# Substitutions in a minibinder against an archaeal DUF123 protein

The target is a DUF123 domain-containing protein from Archaea, possibly one domain of it: MERGTYILILRVTKSRRVNVGSLGYVTLTPGYYFYVGSGKRGVNHRIRRHFARKKKPHWHIDYVTTASDVYPIGYLYVPLFVEEDLARCLSRNLSFLKGFGCSDSRAPSHMFYSDDLKRGLSAIKEALTTVVRKSLSRGETYAN

The starting design is a 64-residue minibinder: SKEKRLARLAFAILKKNGDDSILFIRKKGYPLGVSPNMTPEEFERALDLFSEEFGDEFEIEIKQ

Predicted starting complex, target first:
Amino acid sequence: MERGTYILILRVTKSRRVNVGSLGYVTLTPGYYFYVGSGKRGVNHRIRRHFARKKKPHWHIDYVTTASDVYPIGYLYVPLFVEEDLARCLSRNLSFLKGFGCSDSRAPSHMFYSDDLKRGLSAIKEALTTVVRKSLSRGETYAN
Amino acid sequence: SKEKRLARLAFAILKKNGDDSILFIRKKGYPLGVSPNMTPEEFERALDLFSEEFGDEFEIEIKQ
């Protein structure tokens, strides 16, 4: 069982206007989206749900992963509870969907965008390095 | 490198097997999960960045 933080990677192939529940309509631009989430009881169930094509929407992300021309392609996992810190760090370096996934978070978003996969992954790498170092320096322990 | 070559072979197997499978590339407990939805070009970008960050001494596994 893997507890901690994950970053879901999505490809969008066409411009799509999507009704995202309480957030209203958002426009998804072609390119790559990076969704930051966590699982206190494990990430596997949530990640599997994100790859499921049929599901009753519950979270903001569910409206996106079930939209046409949106493809979950992979994810990164970190065995630390750093979801909000990571989202705040990424918000300084990537475009984002304002208010997405933020019901219990001070970050401006948990959904980030880049038109280029390499640039997006590089920004995530830099943010992870920063956030992981800060978490460990505060004495926080690995989630598992 | 040998690990990169193995990762590419594993990705080819993943693409043939399709649904329900994930390719894991792991170093220091930081797995990269790769789904069959990834294109070869996307896979190469992810693999290169992972290798650049963690080196080529990573582990490779396909799970259902």
């Amino acid at each position: 069982m893997e507890r901690g933080t994950y970053i879901l990677i999505l490809r969008v192939t066409k411009s799509r206007r999507v009704n995202v529940g309480s957030l209203g309509y958002v426009t998804l631009t072609p390119g790559y989206y990076f969704y930051v989430g966590s699982g206190k009881r494990g990430v596997n169930h949530r990640i599997r749900r994100h790859f499921a094509r049929k599901k009753k929407p519950h979270w903001h992300i569910d409206y996106v992963t079930t939209a046409s021309d949106v493809y979950p392609i992979g994810y990164l996992y970190v065995p630390l509870f750093v979801e909000e810190d990571l989202a705040r760090c990424l918000s300084r370096n990537l475009s984002f969907l304002k208010g997405f996934g933020c019901s219990d978070s001070r970050a401006p978003s948990h959904m980030f965008y880049s038109d280029d996969l390499k640039r997006g992954l590089s920004a995530i790498k830099e943010a992870l390095t920063t956030v992981v170092r800060k978490s460990l320096s505060r004495g926080e322990t690995y989630a598992n | 490198s040998k690990e990169k070559r193995l990762a590419r072979l594993a990705f080819a197997i993943l693409k043939k097997n399709g649904d329900d499978s994930i390719l894991f590339i792991r170093k220091k407990g930081y797995p990269l999960g790769v789904s069959p939805n990834m294109t070869p070009e996307e896979f190469e970008r992810a693999l290169d960045l992972f290798s650049e960050e963690f080196g080529d001494e990573f582990e490779i596994e396909i799970k259902q």

Nothing here comes from an assay: all structures and effects on binding are computed.

The binder's second strand pairs with a target strand, with backbone hydrogen bonds from binder P31 and G33 to target Y77 and Y75. Nearby, binder F24, Y30 and L32 rest against target Y75, V78/P79 and L76, respectively, and binder R26 forms a salt bridge with target E2. The following loop gathers binder S35, N37 and M38 around target I73. On the binder's second helix, E42 forms a salt bridge with target R11 and a hydrogen bond with target Y32, while L49 and E53 lie against target L121 and K125.

Each mutant is compared with the parent sequence, meaning the best design so far, which stays in place until a mutant improves on it. All substitutions are in the binder.

## E42Q and E53D

The modeled complex suggests that E42Q with E53D greatly loosens binding. No reliable pose emerges, so the new contacts are unknown. Glutamine lacks the charge that pairs with target R11, and aspartate shortens the side chain lying against target K125. Either could matter.

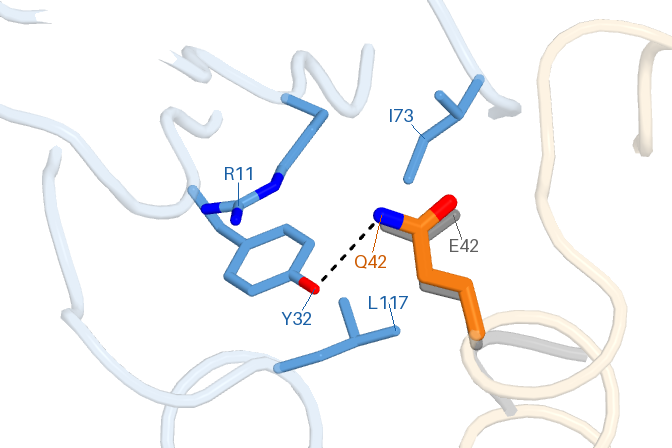
E42Q beside target R11, Y32, I73 and L117, with the old side chain gray, the new one orange and target residues blue. In every panel, a dashed line is a polar contact in that particular model; the text follows the consensus of the predictions, so the two can differ.

## V34N and E42Q

At first pass, V34N with E42Q seems to hurt predicted binding badly, leaving the pose uncertain. Neutralizing E42 again suggests that its salt bridge matters. However, V34, which only grazes target I73 and G74, also becomes a polar residue less suited to a strand.

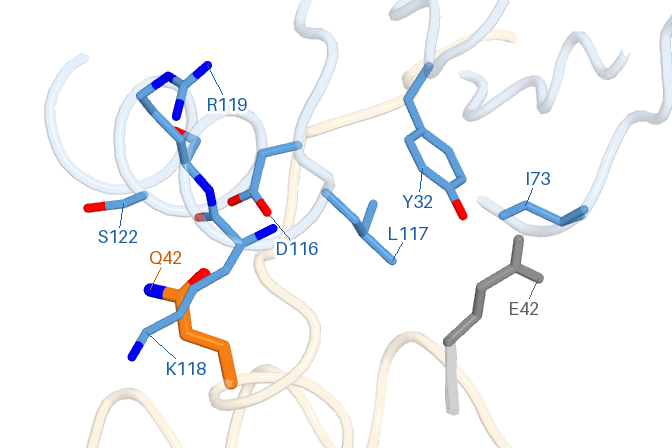
E42Q overlaid on the parent's pose, near target Y32, I73 and L117.

## M38Y and L49D

With M38Y and L49D present, the binder's hold is expected to loosen sharply. The model cannot settle on a placement. Aspartate brings a charge to where leucine meets hydrophobic target L121, and tyrosine may fit target I73 less easily than flexible methionine.

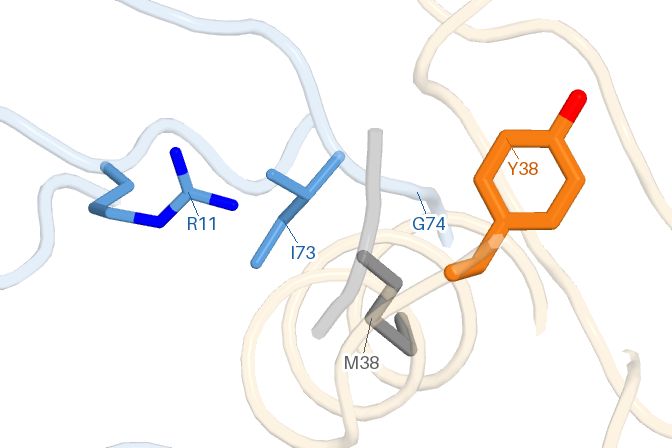
M38Y overlaid on the parent's pose, near target R11, I73 and G74.

## N37E and A46V

The model suggests that N37E with A46V tightens binding. In the loop, E37 gives up asparagine's hydrogen bond to the target P72 backbone but gains a salt bridge with target R53, keeping its contacts with target R11 and I73. On the helix, valine packs against target L121, which alanine hardly reaches.

Charge pairing and fuller hydrophobic contact could both contribute, although binder Y30 loses touch with target P79. This mutant becomes the parent sequence.

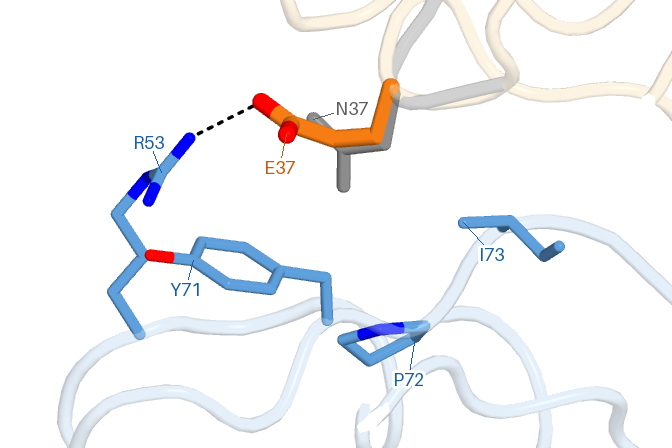
N37E among target R53, Y71, P72 and I73.

## I25L and S35T

On a quick reading, I25L with S35T looks neutral for predicted binding. Position 25 has no lasting target contact either way. Threonine preserves serine's packing on target F51 and I73 and adds hydrogen bonds to the target P72 and I73 backbone, without evident benefit. Neither substitution is kept.

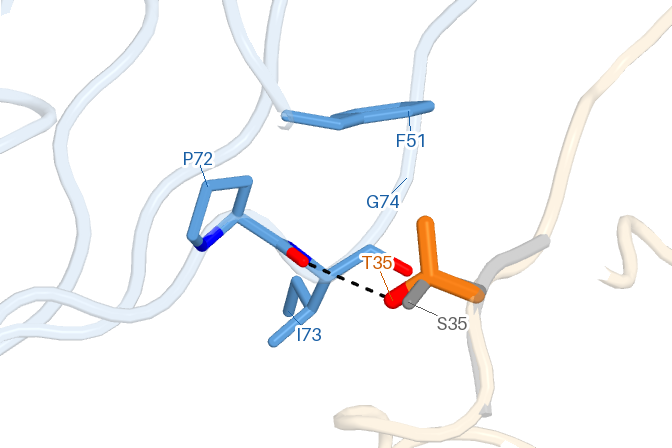
S35T beside target F51, P72, I73 and G74.

## G33Y and T39E

Given G33Y and T39E, the predicted hold loosens. Y33 retains the backbone bond to target Y75 and adds packing there, while E39 rests against target R11, which threonine only brushes. Binder F54 gains contact with target K125, but binder Q64 loses a backbone hydrogen bond to target R48. These mostly added contacts do not explain the decline.

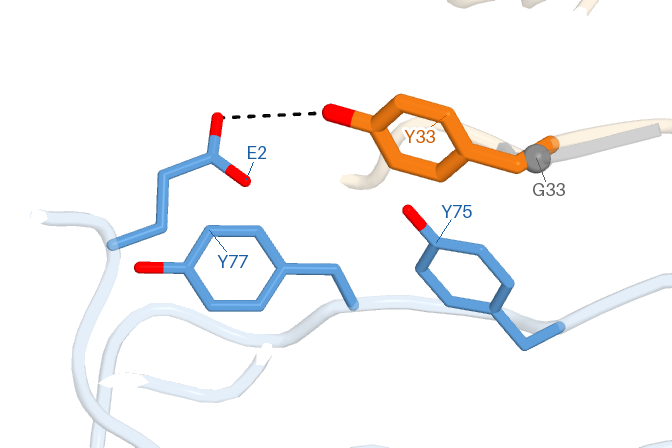
G33Y near target E2, Y75 and Y77.

## F24L and L32K

Modeling indicates that F24L with L32K weakens binding greatly, and it yields no dependable pose. The substitutions remove an aromatic ring that meets target Y75 in the starting design and put a charge beside target L76. Both plausibly erode hydrophobic packing along the paired strands.

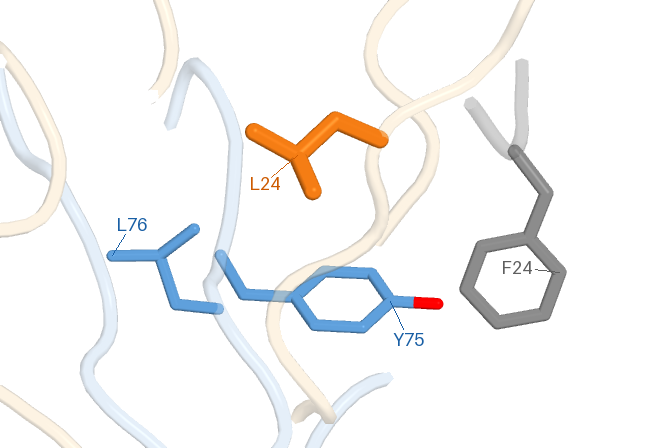
F24L overlaid on the parent's pose, near target Y75 and L76.

## V34I and Q64S

A first look at V34I with Q64S predicts much poorer binding. Isoleucine, like valine, scarcely meets target I73 and G74. At the binder's C-terminus, S64 lacks the backbone hydrogen bond that Q64 makes to target R48. So small a change in contacts leaves the size of the loss unexplained.

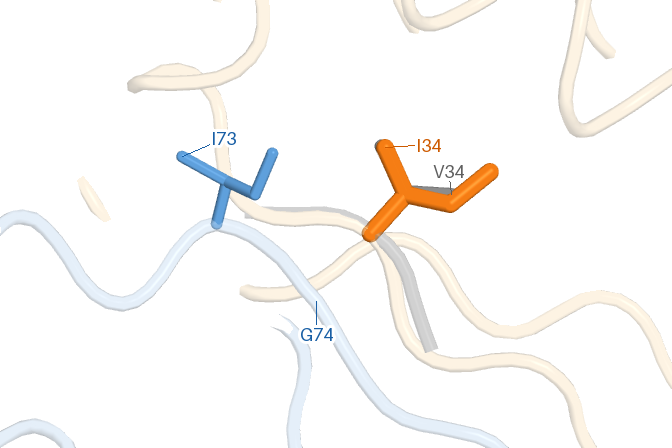
V34I beside target I73 and G74.

## V34H and S35I

Once V34H and S35I are in place, the hold is expected to slacken greatly. The binder's position becomes uncertain. Histidine brings a polar ring into the strand, and isoleucine replaces a small hydroxyl-bearing residue against target F51 and I73. Since threonine is tolerated at 35, extra bulk or the missing hydroxyl may contribute.

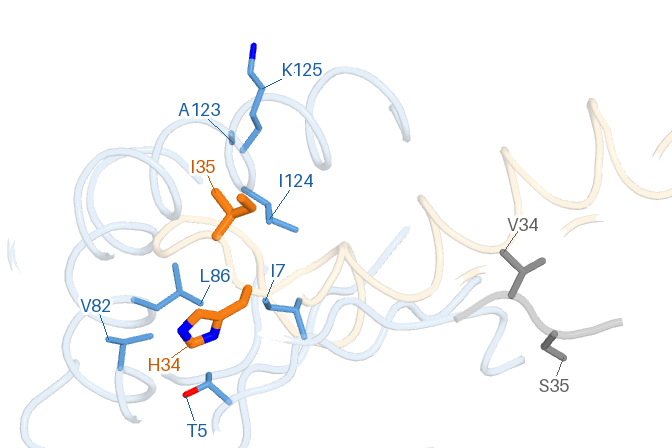
V34H and S35I overlaid on the parent's pose, with target I7, V82, L86 and I124.

## L32F and M38L

The computed result for L32F with M38L is far weaker binding, with no trustworthy pose. Both residues remain hydrophobic, so the difficulty may be one of shape: a rigid ring against target L76, or a branched side chain against target I73.

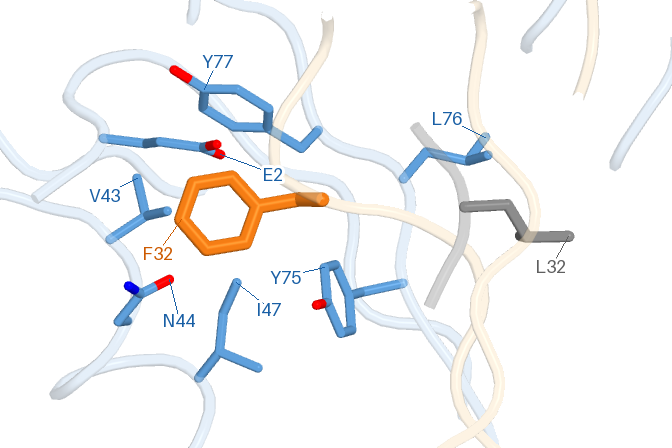
L32F overlaid on the parent's pose, near target Y75, L76 and Y77.

## L32M and T39Y

On first inspection, L32M with T39Y seems very harmful to predicted binding. No clear arrangement is found. Methionine is a mild change beside target L76, whereas tyrosine adds considerable bulk near target R11, but their effects cannot be separated.

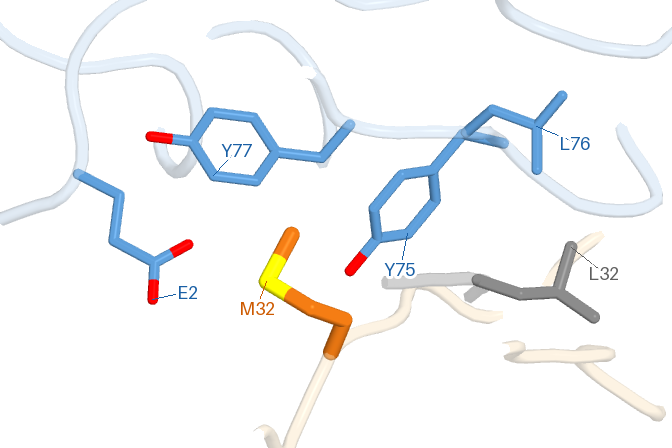
L32M overlaid on the parent's pose, near target Y75, L76 and Y77.

## Y30A and E53R

If the binder carries Y30A and E53R, its predicted hold loosens drastically and its pose is unresolved. Alanine leaves only a methyl group where the parent's tyrosine meets target V78, L128 and V132. Arginine puts a positive charge near target K125, where repulsion is plausible.

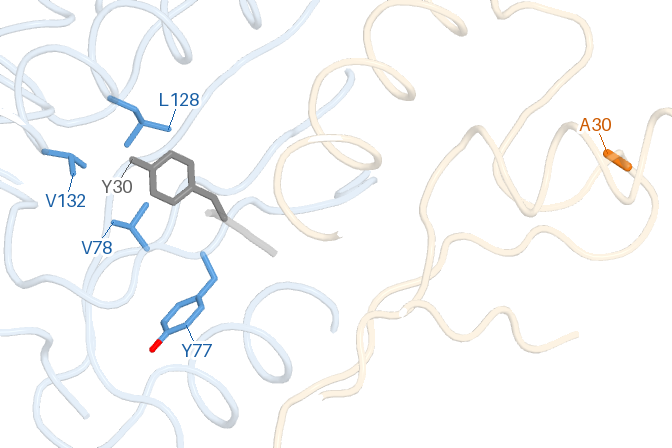
Y30A overlaid on the parent's pose, near target V78, L128 and V132.

## E42D and E53Y

The model points to much looser binding for E42D with E53Y and cannot place the binder securely. Aspartate keeps the charge but may be too short to engage target R11 and Y32 together. Tyrosine also removes an acidic group near target K125.

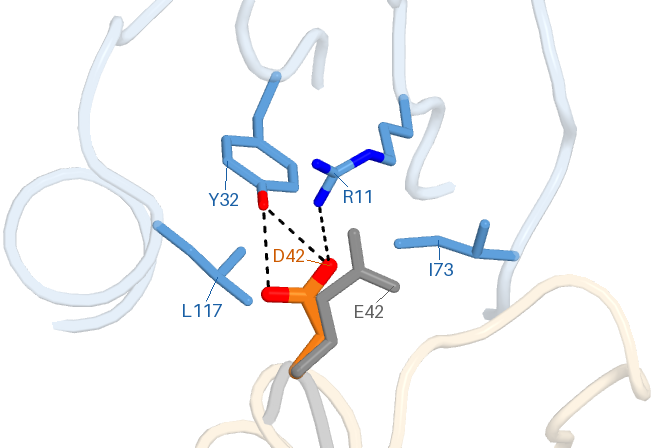
E42D beside target R11, Y32, I73 and L117.

## M38R and E42D

At a glance, M38R with E42D appears to damage predicted binding severely. The pose is again in doubt. Besides the shortened acid at 42, arginine brings a positive charge to hydrophobic target I73, not far from target R11. Glutamate's length and charge both seem useful at 42, though no mutant changes that position alone.

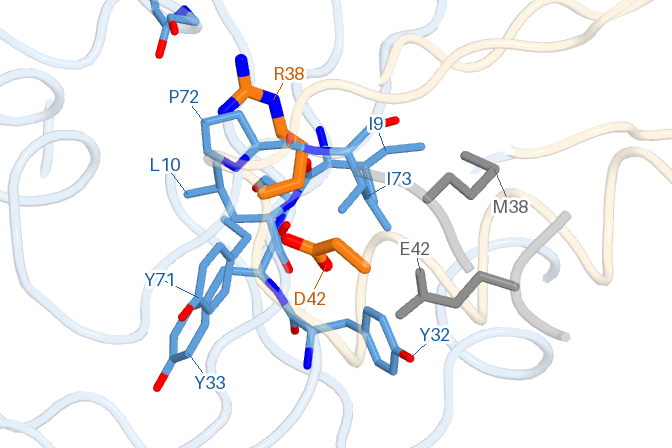
M38R and E42D overlaid on the parent's pose, with target Y32, F51, Y71 and I73.

## T39F and V46Y

With T39F and V46Y installed, the hold is expected to weaken markedly, and no convincing complex forms in the model. Large rings replace small side chains near target R11 and L121. Crowding is a reasonable guess, particularly as V46 already reaches its partner.

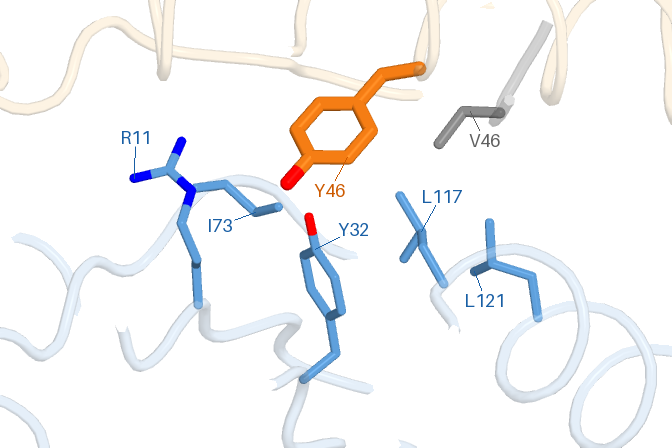
V46Y overlaid on the parent's pose, near target I73, L117 and L121.

## L32P and R45Q

The prediction for L32P with R45Q is a steep loss of binding, without a reliable pose. Proline lacks a backbone NH and could distort the pairing strand beside target L76. Glutamine shortens the helix side chain that rests on target L117.

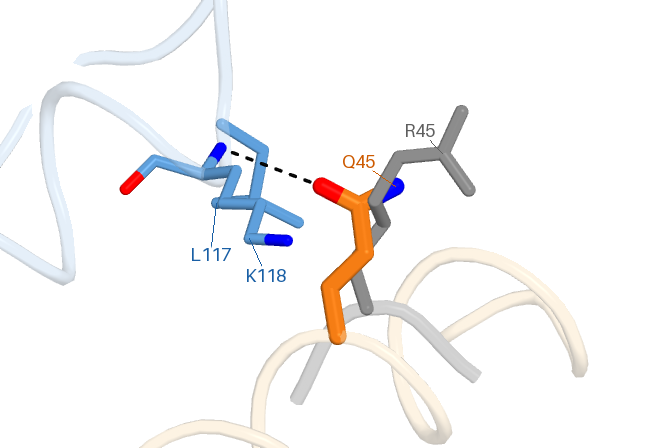
R45Q beside target L117 and K118.

## Y30V and P31S

A quick pass on Y30V with P31S predicts much stronger binding. V30 keeps the contact with target V78 but gives up target L128 and V132. S31 preserves proline's backbone bond and packing with target Y77. Valine favors strands and serine restores a backbone NH, so the pair may make a more regular strand.

Elsewhere, binder E37 gains a salt bridge with target R11 and packing on target Y71, and binder E42 reaches target I73. Binder L32 and E53 stop packing on target L76 and K125. The benefit may come from this reseating of the interface, and the mutant becomes the parent sequence.

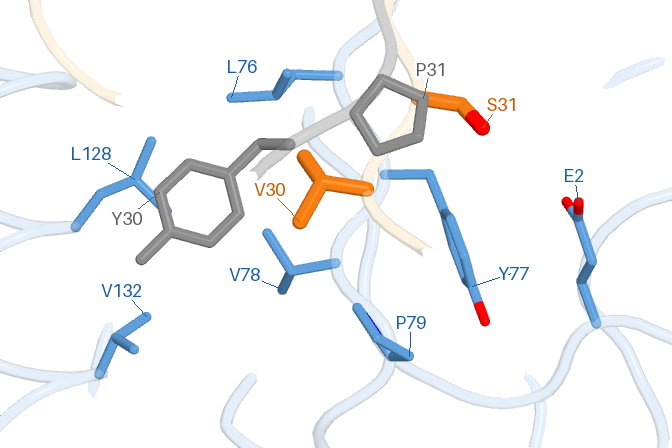
Y30V and P31S near target Y77, V78, L128 and V132.

## V30F and V46L

When V30F and V46L are present, the predicted hold loosens greatly. F30 still meets target V78, and L46 adds target I9 to its contact with target L121. Binder F24 and L32 regain packing, but binder E37 loses its salt bridge with target R11 and its contact with target Y71. The larger side chains may shift the binder out of the parent's fit.

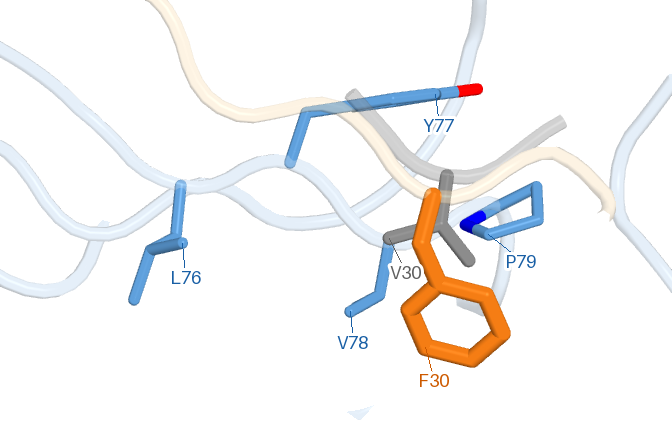
V30F beside target L76, Y77, V78 and P79.

## E37L and M38W

The modeled complex suggests that E37L with M38W loosens binding. L37 keeps the backbone bond to target R11 but loses the salt bridge and the packing on target Y71. W38 adds a hydrogen bond to the target I73 backbone and reaches target L117, while binder S35 and R45 lose contact with target F51 and L117, respectively. The new contacts apparently do not make up for those lost.

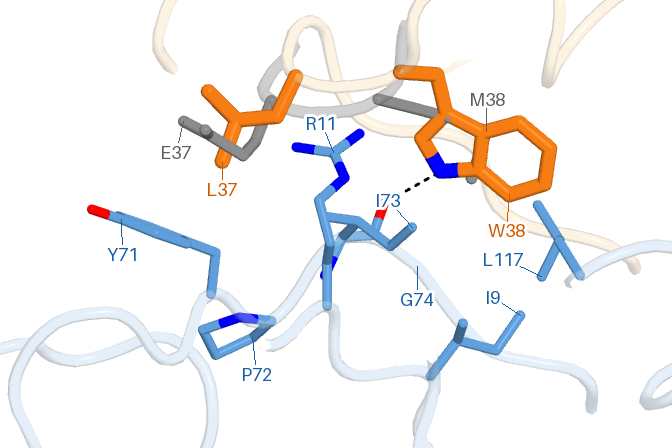
E37L and M38W among target R11, Y71, I73 and L117.

## The final design

The best design overall carries Y30V, P31S, N37E and A46V: SKEKRLARLAFAILKKNGDDSILFIRKKGVSLGVSPEMTPEEFERVLDLFSEEFGDEFEIEIKQ

It is predicted to bind far better than the starting design, and its modeled interface is confident.

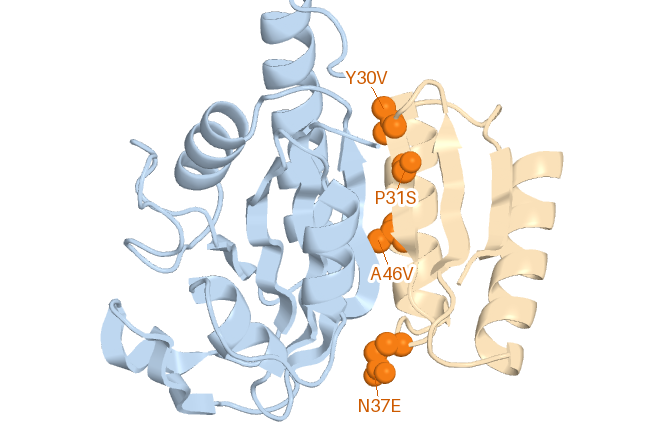
The whole final complex, with the target pale blue, the binder pale orange and side chains that differ from the start as orange spheres.

## What this target wants from a binder

Because substitutions come in pairs, preferences at single positions are inferences. The predictions favor a strand that pairs with target Y75 and Y77 through the backbone of binder G33 and S31, with a compact hydrophobic V30 against target V78. In the loop, they favor a small hydroxyl-bearing residue at 35 against target F51 and I73, and methionine at 38 against target I73.

Around target R11, they favor glutamates at binder positions 37 and 42, the latter also hydrogen-bonding to target Y32. Target L121 suits the aliphatic binder residues V46 and L49, and target L76 is covered by binder F50. Farther along the helix, binder E52 forms a salt bridge with target K125, and binder E53 hydrogen-bonds to target T129.

The predictions discourage neutralizing or shortening E42, placing charges against hydrophobic target residues, and adding bulk at 30, 33, 38, 39 or 46. Every mutant altering binder L32 or V34 also fares much worse, so both are best left alone. Extra contacts do not by themselves improve predicted binding: the favored design combines strand pairing, well-placed glutamates and modestly sized hydrophobic side chains.